Side-chain substitutions in a nanobody against the sulfurtransferase TusA

The target is the sulfurtransferase TusA from Alphaproteobacteria.

Target sequence: MADLEVDALGLLCPLPVLRLRKRMAPLPSGATVVLLADDPAAQIDVPHFCAEGGHEFLGVEGHAYSLRKG

Starting nanobody, numbered sequentially along the chain: EVQLVESGGGVVQPGGSLRLSCAASGFTFSNALLYWYRQAAGIERELIASISLGGYPYYVDSVKGRFTISRDNSENTMYLQMNSLRAEDTGLYYCAARQRSYGGFRDGIKYWGQGTLVTVSS

Co-folded model of the target and the binder:
């Protein structure tokens, strides 16, 4: 079970990652987050966001991208 | 009451094809993420394909190019067309759904069918 689930279905780049960043900003380090996104670019964008922001990318299952806040 | 009922499984030779169906009721089908999972003997249930509310598919590498997921919101039914079947595709195939709710998704409610058996053997 994730600490936060962010619904970005139907949104296209750059909106899924922008929403993710905004929604997870108040979370403490170590919190788990799931982004729901069906934009194909998310497969590249979410791991990139994690690398740039110091977050741990945990993987993808279907349209669900999991990460842990750094 | 939510129900997901899979059908279309059976015994097929390698290289053959099957089409699975998942008939759904008891929730707003058009507002759900839909999934096909597979479970081989002695292995954890694994995601193989999913399809979003807008019809965008996702496939794991092992089935990409051979399987096609689709949905028909007017029939409340999801499909999995399986082509070029291999022995490793043998398993129990489950449909699953995650319903979008107001205020975002909650962890928790993910509906499951009982599964339909696919056996690929010569």
């Amino acid at each position: 079970m994730a600490d936060l689930e962010v619904d970005a279905l139907g949104l296209l780049c750059p909106l899924p990652v922008l929403r993710l960043r905004k929604r997870m900003a108040p979370l403490p380090s170590g919190a788990t987050v799931v982004l729901l996104a069906d934009d194909p670019a998310a497969q590249i964008d979410v791991p990139h966001f994690c690398a740039e922001g110091g977050h741990e990318f945990l993987g993808v299952e279907g349209h669900a991208y999991s990460l842990r806040k750094g | 009451e939510v129900q997901l009922v899979e059908s279309g499984g059976g015994v097929v030779q390698p290289g053959g094809s099957l089409r699975l169906s998942c008939a759904a009721s008891g929730f707003t089908f058009s507002n759900a993420l839909l999934y096909w999972y597979r479970q081989a003997a002695g292995i954890e249930r694994e995601l193989i394909a999913s399809i979003s509310l807008g019809g965008y598919p996702y496939y794991v590498d092992s089935v990409k190019g051979r399987f096609t997921i689709s949905r028909d919101n007017s029939e409340n039914t999801m499909y999995l067309q399986m082509n070029s079947l291999r022995a490793e595709d043998t398993g129990l195939y489950y449909c699953a759904a995650r319903q979008r709710s107001y205020g975002g998704f909650r962890d928790g409610i993910k509906y499951w069918g009982q599964g339909t058996l696919v056996t690929v053997s010569s």

All structures and changes in binding described here are computed predictions, and none has been checked by measurement.

Trial 1 makes two CDR3 substitutions, R98Y and D107F, in the starting design, which serves as the template (the best design so far). The binder's Arg98 forms a salt bridge with target Glu5, and its Asp107 rests against target Met1. When it comes to this pair, predicted binding gets worse. The variant has no reliable placement on the target, so its contacts are unknown. Losing the salt bridge is a plausible cause, though the two substitutions cannot be separated.

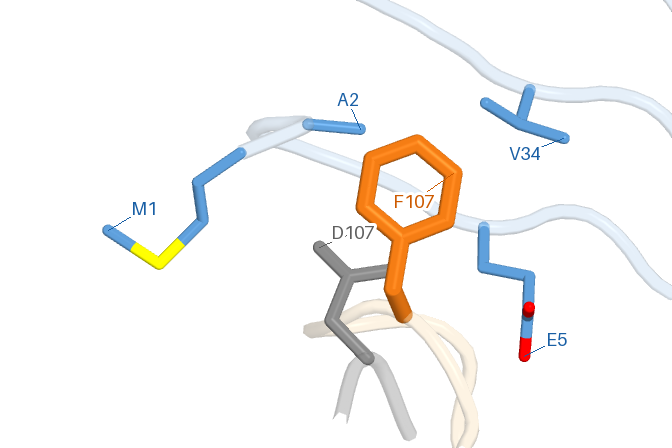
D107F near target Met1, Ala2, Glu5 and Val34, with the old side chain gray, the new one orange and target residues blue. Only one of the repeated predictions is pictured each time, with dashes for its possible hydrogen bonds; the text follows the consensus of the predictions, so the two can differ.

Trial 2 combines Y58L with R98E. Tyr58, in the binder's CDR2, lies against target Gly62, while Arg98 pairs with target Glu5. Provided both substitutions are present, the binder's hold is expected to loosen. No dependable model of the complex emerges. Glutamate at 98 would face another negative charge, which may be enough to explain the result whatever leucine does at 58.

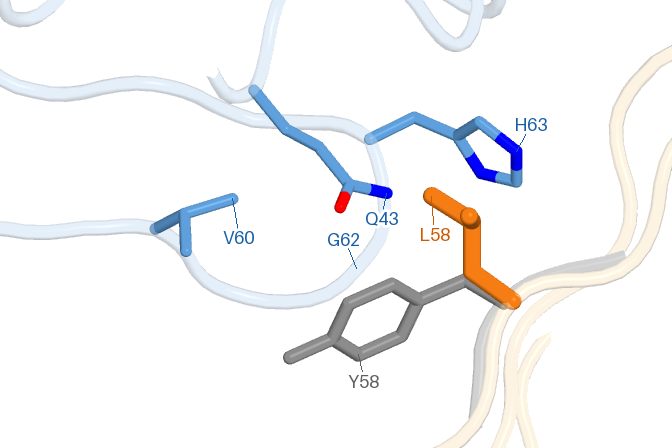
Y58L, overlaid on the template's pose, with target Gln43, Val60, Gly62 and His63.

Trial 3 introduces Y56S and Q99E. The binder's Tyr56, in CDR2, packs against target Asp38 and makes a backbone hydrogen bond to target His63; Gln99 in CDR3 has no steady partner. When these enter the template, predicted binding declines. The binding geometry is left uncertain. Serine gives up some packing and glutamate adds negative charge toward an acidic site, but this trial alone cannot say which matters.

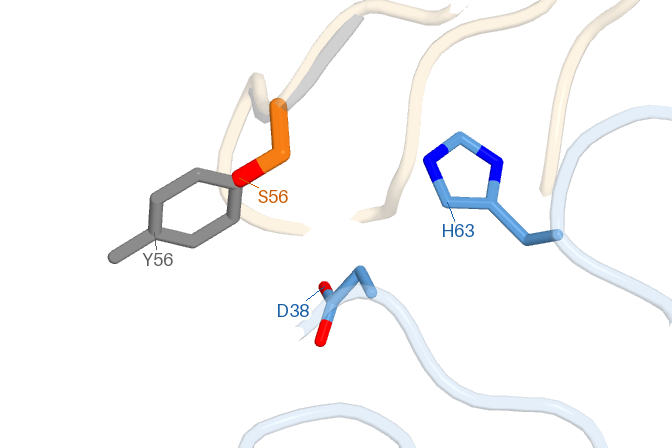
Y56S, overlaid on the template's pose, with target Asp38 and His63.

Trial 4 tests G54R alone, at a CDR2 glycine with no consistent target contact. The prediction suggests essentially unchanged binding, and the template stays. Arg54 lies against target Gly10 and hydrogen-bonds to its backbone, while the binder's Tyr56 gains contact with target Pro40. Added contacts need not bring a net gain, perhaps because holding a long, flexible side chain in place has its own cost.

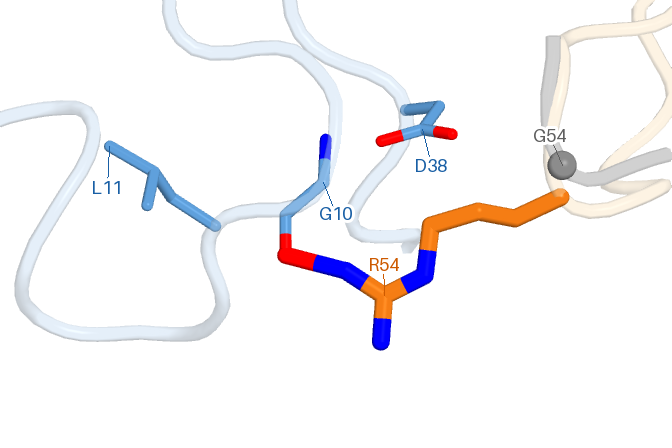
G54R with target Gly10, Leu11 and Asp38.

Trial 5 pairs Y58H with R98L, replacing the ring on target Gly62 and the arginine that bridges to target Glu5. The computed call is weakened binding relative to the template. The variant cannot be positioned with confidence. Leucine has no charge to offer the glutamate, and histidine presents a smaller ring than tyrosine, so either could contribute.

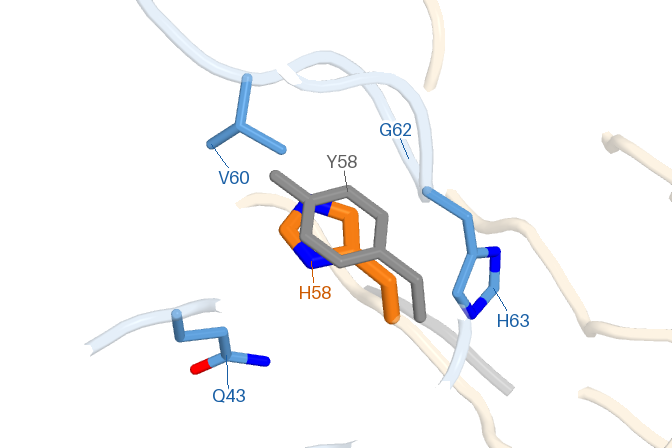
Y58H with target Gln43, Val60, Gly62 and His63.

Trial 6 changes two CDR3 arginines through R98I and R100L. Arg98 pairs with target Glu5. Arg100 packs along target Asp7 and Leu9, forming a salt bridge with the first and a hydrogen bond to the backbone of the second. With both substitutions in place, the nanobody is predicted to bind worse. Its new contacts are unresolved, but aliphatic side chains can supply neither salt bridges nor hydrogen bonds, so they probably suit this acidic strand poorly.

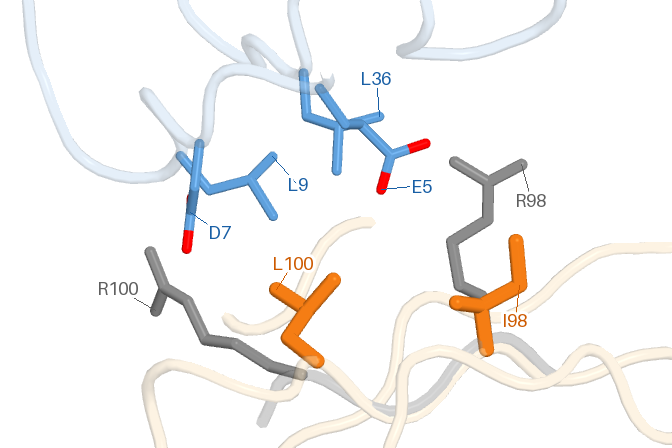
R100L and R98I, overlaid on the template's pose, with target Glu5, Asp7, Leu9 and Leu36.

Trial 7 brings in L53G and R100S. Leu53 in CDR2 only grazes target Leu9, whereas Arg100 engages both Asp7 and Leu9 of the target. For this pair, modelled binding gets worse, and no clear bound arrangement appears. Serine is short and neutral, making the loss of arginine the likelier cause, although glycine could also loosen CDR2.

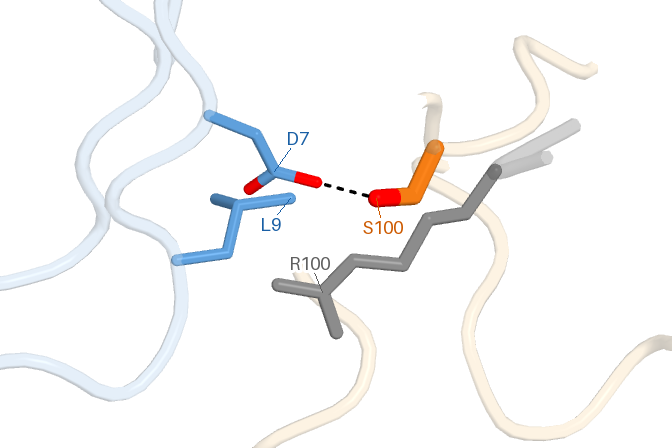
R100S with target Asp7 and Leu9.

Trial 8 applies R98H and F105G in CDR3. Arg98 bridges to target Glu5, and Phe105 presses against that same glutamate and target Leu36. With the two present, the predicted hold on the target slackens. The model settles on no trustworthy orientation. Histidine is mostly uncharged at neutral pH and glycine has no side chain, so the variant probably loses both a charge pair and nonpolar packing.

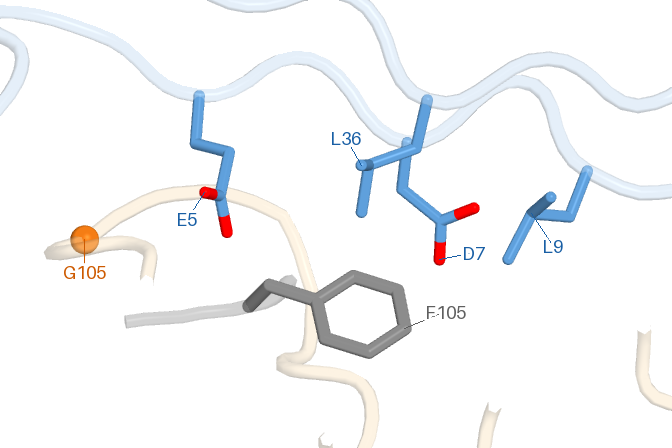
F105G, overlaid on the template's pose, with target Glu5, Asp7, Leu9 and Leu36.

Trial 9 makes the single substitution L33W in CDR1, where leucine touches target Leu9 and His63. When tryptophan is introduced, computed binding declines. Its placement is uncertain, but a reasonable inference is that a space suited to leucine cannot take a large, rigid indole.

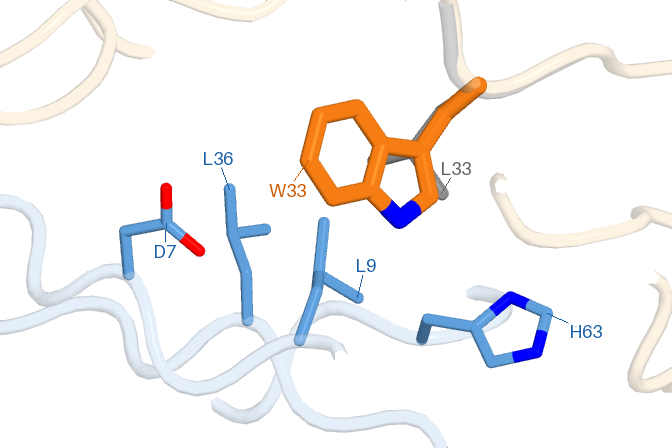
L33W, overlaid on the template's pose, with target Asp7, Leu9, Leu36 and His63.

Trial 10 removes two hydroxyl groups from CDR2 with S50G and Y58F. Ser50 hydrogen-bonds to target His63, and Tyr58 covers target Gly62. Modelling the pair suggests poorer binding and yields no firm structure for the complex. Because phenylalanine keeps the aromatic ring, suspicion falls mainly on the missing serine hydrogen bond, though neither change is isolated.

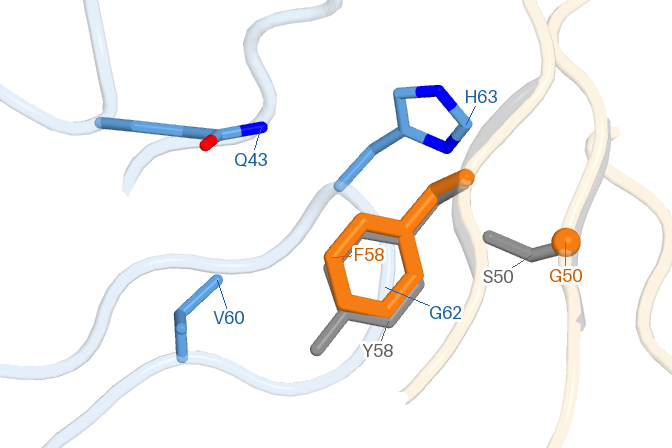
Y58F and S50G, overlaid on the template's pose, with target Gln43, Val60, Gly62 and His63.

Trial 11 joins Y56S to I109V. The binder's Tyr56 contacts target Asp38 and His63, while Ile109 in CDR3 makes no lasting contact. The predicted verdict is about the same binding, so the template is kept. Ser56 loses the packing on Asp38 but retains the backbone hydrogen bond to His63, which needs no particular side chain. The ring thus seems dispensable, pointing to Q99E as the more likely problem in trial 3.

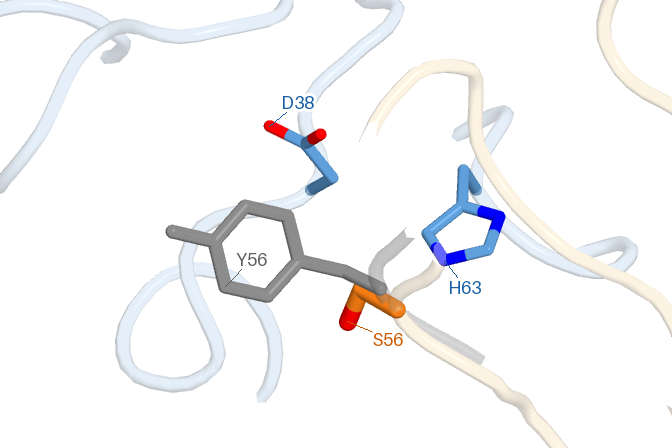
Y56S with target Asp38 and His63.

Trial 12 tests S50Q, lengthening the binder side chain that hydrogen-bonds to target His63. With glutamine in place, the nanobody is expected to bind less well. No convincing binding mode is found. Glutamine can also form hydrogen bonds, so the difficulty is probably its extra length.

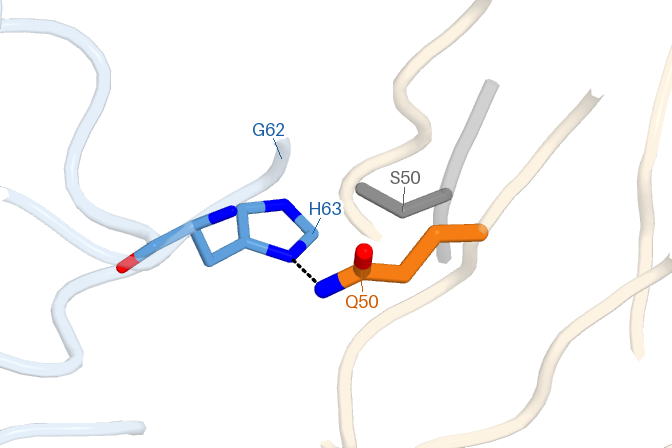
S50Q with target Gly62 and His63.

Trial 13 combines Y56I and D107R. Tyr56 leans on target Asp38 and has its backbone bond to target His63, and Asp107 touches target Met1. When it comes to these substitutions, predicted binding gets better, and both are carried into a new template. Ile56 preserves the tyrosine's contacts, while Arg107 packs against target Glu5 without a modelled salt bridge. Removing a negative charge near that glutamate may help, as may the fit of isoleucine, but the credit belongs to the pair.

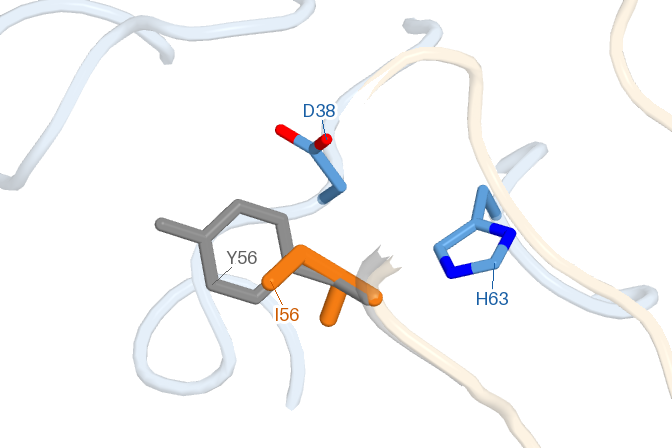
Y56I with target Asp38 and His63.

Trial 14 adds S52Q and S101G to this template. Ser52 in CDR2 nestles against target Asp38 and His63 and hydrogen-bonds to the aspartate; Ser101 in CDR3 just brushes target Asp7. Provided both changes are present, the hold is predicted to loosen greatly. The resulting contacts cannot be assigned. Glutamine may crowd a spot that serine fits closely, and glycine may also make CDR3 more mobile.

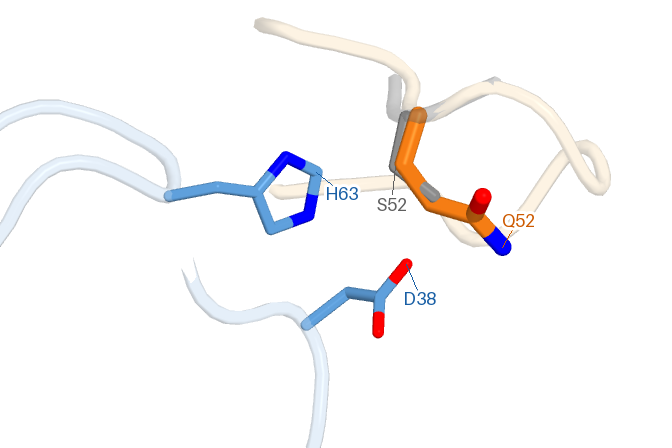
S52Q with target Asp38 and His63.

Trial 15 makes Y58W alone, changing the binder ring that lies on target Gly62. When it is introduced into the template, predicted binding improves, and the substitution is carried forward. Trp58 has the same partner, so no new contact explains the gain. One possibility is that the broader indole better covers the backbone that a glycine leaves exposed.

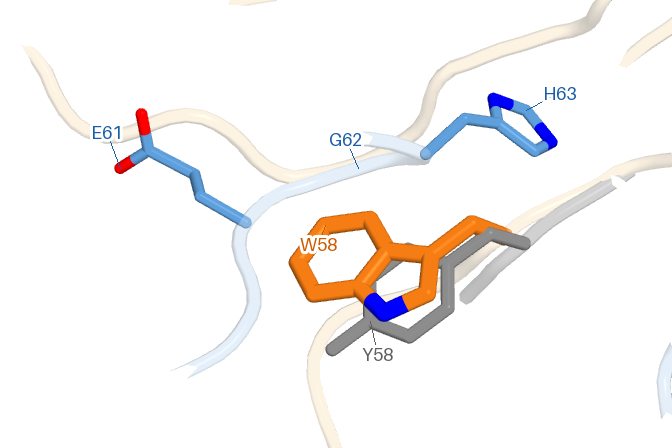
Y58W with target Glu61, Gly62 and His63.

Trial 16 pairs P57E with R100F. Pro57 in CDR2 has only glancing contact with target His63, while Arg100 holds target Asp7 and the backbone of target Leu9. The calculation suggests far poorer binding. Phe100 packs against target Asp7, Leu9 and Leu36 but makes neither the salt bridge nor the hydrogen bond. The binder's Ser52 also loses its packing on target His63, and its Ser101 loses a hydrogen bond to target Glu5 seen in the current template. Nonpolar contact apparently fails to replace the polar bonds, although exchanging a rigid proline for an acid may share the blame.

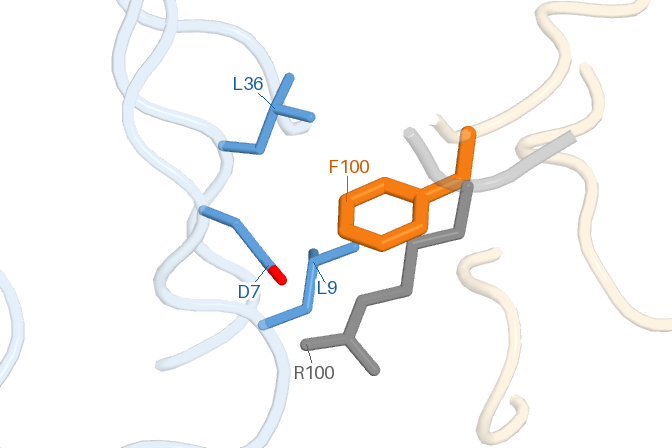
R100F with target Asp7, Leu9 and Leu36.

Trial 17 introduces L33H and G104H. The binder's Leu33 meets target Leu9 and His63, and Gly104 in CDR3 forms a backbone-to-backbone hydrogen bond with target Glu5. The computed call is greatly weakened binding, with no well-defined complex. Histidine may be too polar or the wrong shape at 33, and a side chain at 104 could obstruct the close approach of the two backbones.

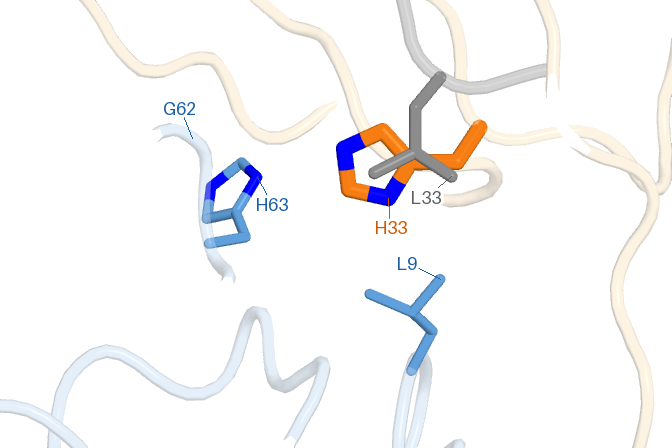
L33H with target Leu9, Gly62 and His63.

Trial 18 tests S50H, again at the binder serine that bonds to target His63. With histidine there, the nanobody is predicted to bind far worse and cannot be placed reliably. Glutamine and histidine have now each been unfavorable alone, which suggests that position 50 has room only for a small side chain.

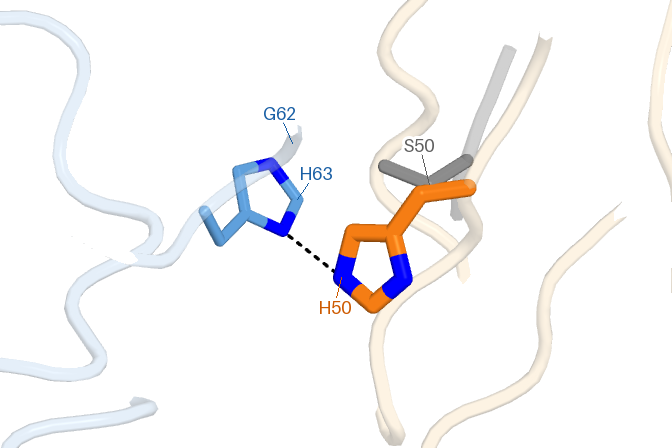
S50H with target Gly62 and His63.

Trial 19 combines G54R and R107L. In the current template, Gly54 lightly touches target Asp38, and Arg107 no longer has a stable contact. For this combination, predicted binding gets better, and both substitutions are kept. Arg54 packs against target Gly10 and forms a salt bridge with Asp38, while Leu107 rests on target Glu5.

The binder also shifts on the target. Its Trp58 reaches target Glu61, and its Phe105 reaches target Asp7 and Leu9. Arg100 loses its packing on those two residues but keeps its polar bonds, and Ser101 loses its hydrogen bond to target Glu5. The new salt bridge is an appealing explanation, yet G54R alone made little difference in trial 4, so the gain may depend on Leu107, the altered CDR2 or the shift itself.

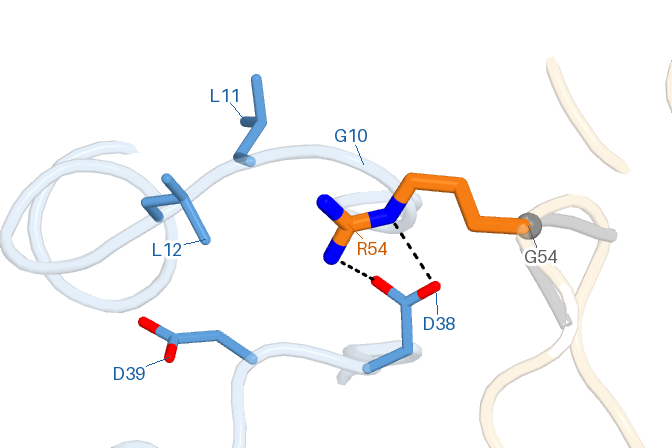
G54R with target Gly10, Leu11, Leu12, Asp38 and Asp39.

The best design overall is the product of trial 19, which differs from the start by G54R, Y56I, Y58W and D107L. Its predicted binding is far better than that of the starting nanobody, and its modelled interface is moderately confident.

Final sequence: EVQLVESGGGVVQPGGSLRLSCAASGFTFSNALLYWYRQAAGIERELIASISLRGIPWYVDSVKGRFTISRDNSENTMYLQMNSLRAEDTGLYYCAARQRSYGGFRLGIKYWGQGTLVTVSS

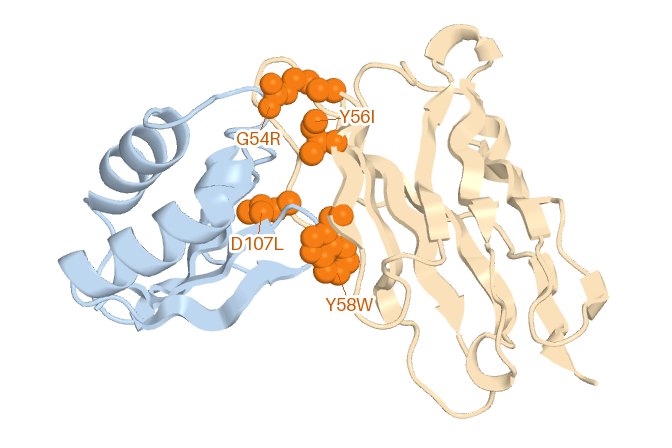
The whole final complex, with the target pale blue, the binder pale orange and the side chains that differ from the start as orange spheres.

The predictions favor a binder that meets this target's acidic residues with arginines: Arg98 for target Glu5, Arg100 for target Asp7 and, in the final setting, Arg54 for target Asp38. Every variant lacking Arg98 or Arg100 fares worse, although each also carries another substitution. Near target His63 and Asp38, the preference is for small hydrogen-bonding side chains, namely the serines at binder positions 50 and 52.

Around these polar contacts, the predictions favor nonpolar packing of a suitable size. That means tryptophan at binder position 58 over target Glu61 and Gly62, leucine at 33 beside target His63, and phenylalanine at 105 against target Leu9 and Leu36. Binder positions 56 and 107 appear more tolerant, with isoleucine and leucine in the best combination. The changes to avoid are larger side chains at 50 and probably 52, bulky rings at 33 and removal of either Arg98 or Arg100, along with, on less direct evidence, replacing Gly104 or adding negative charge toward this already acidic surface.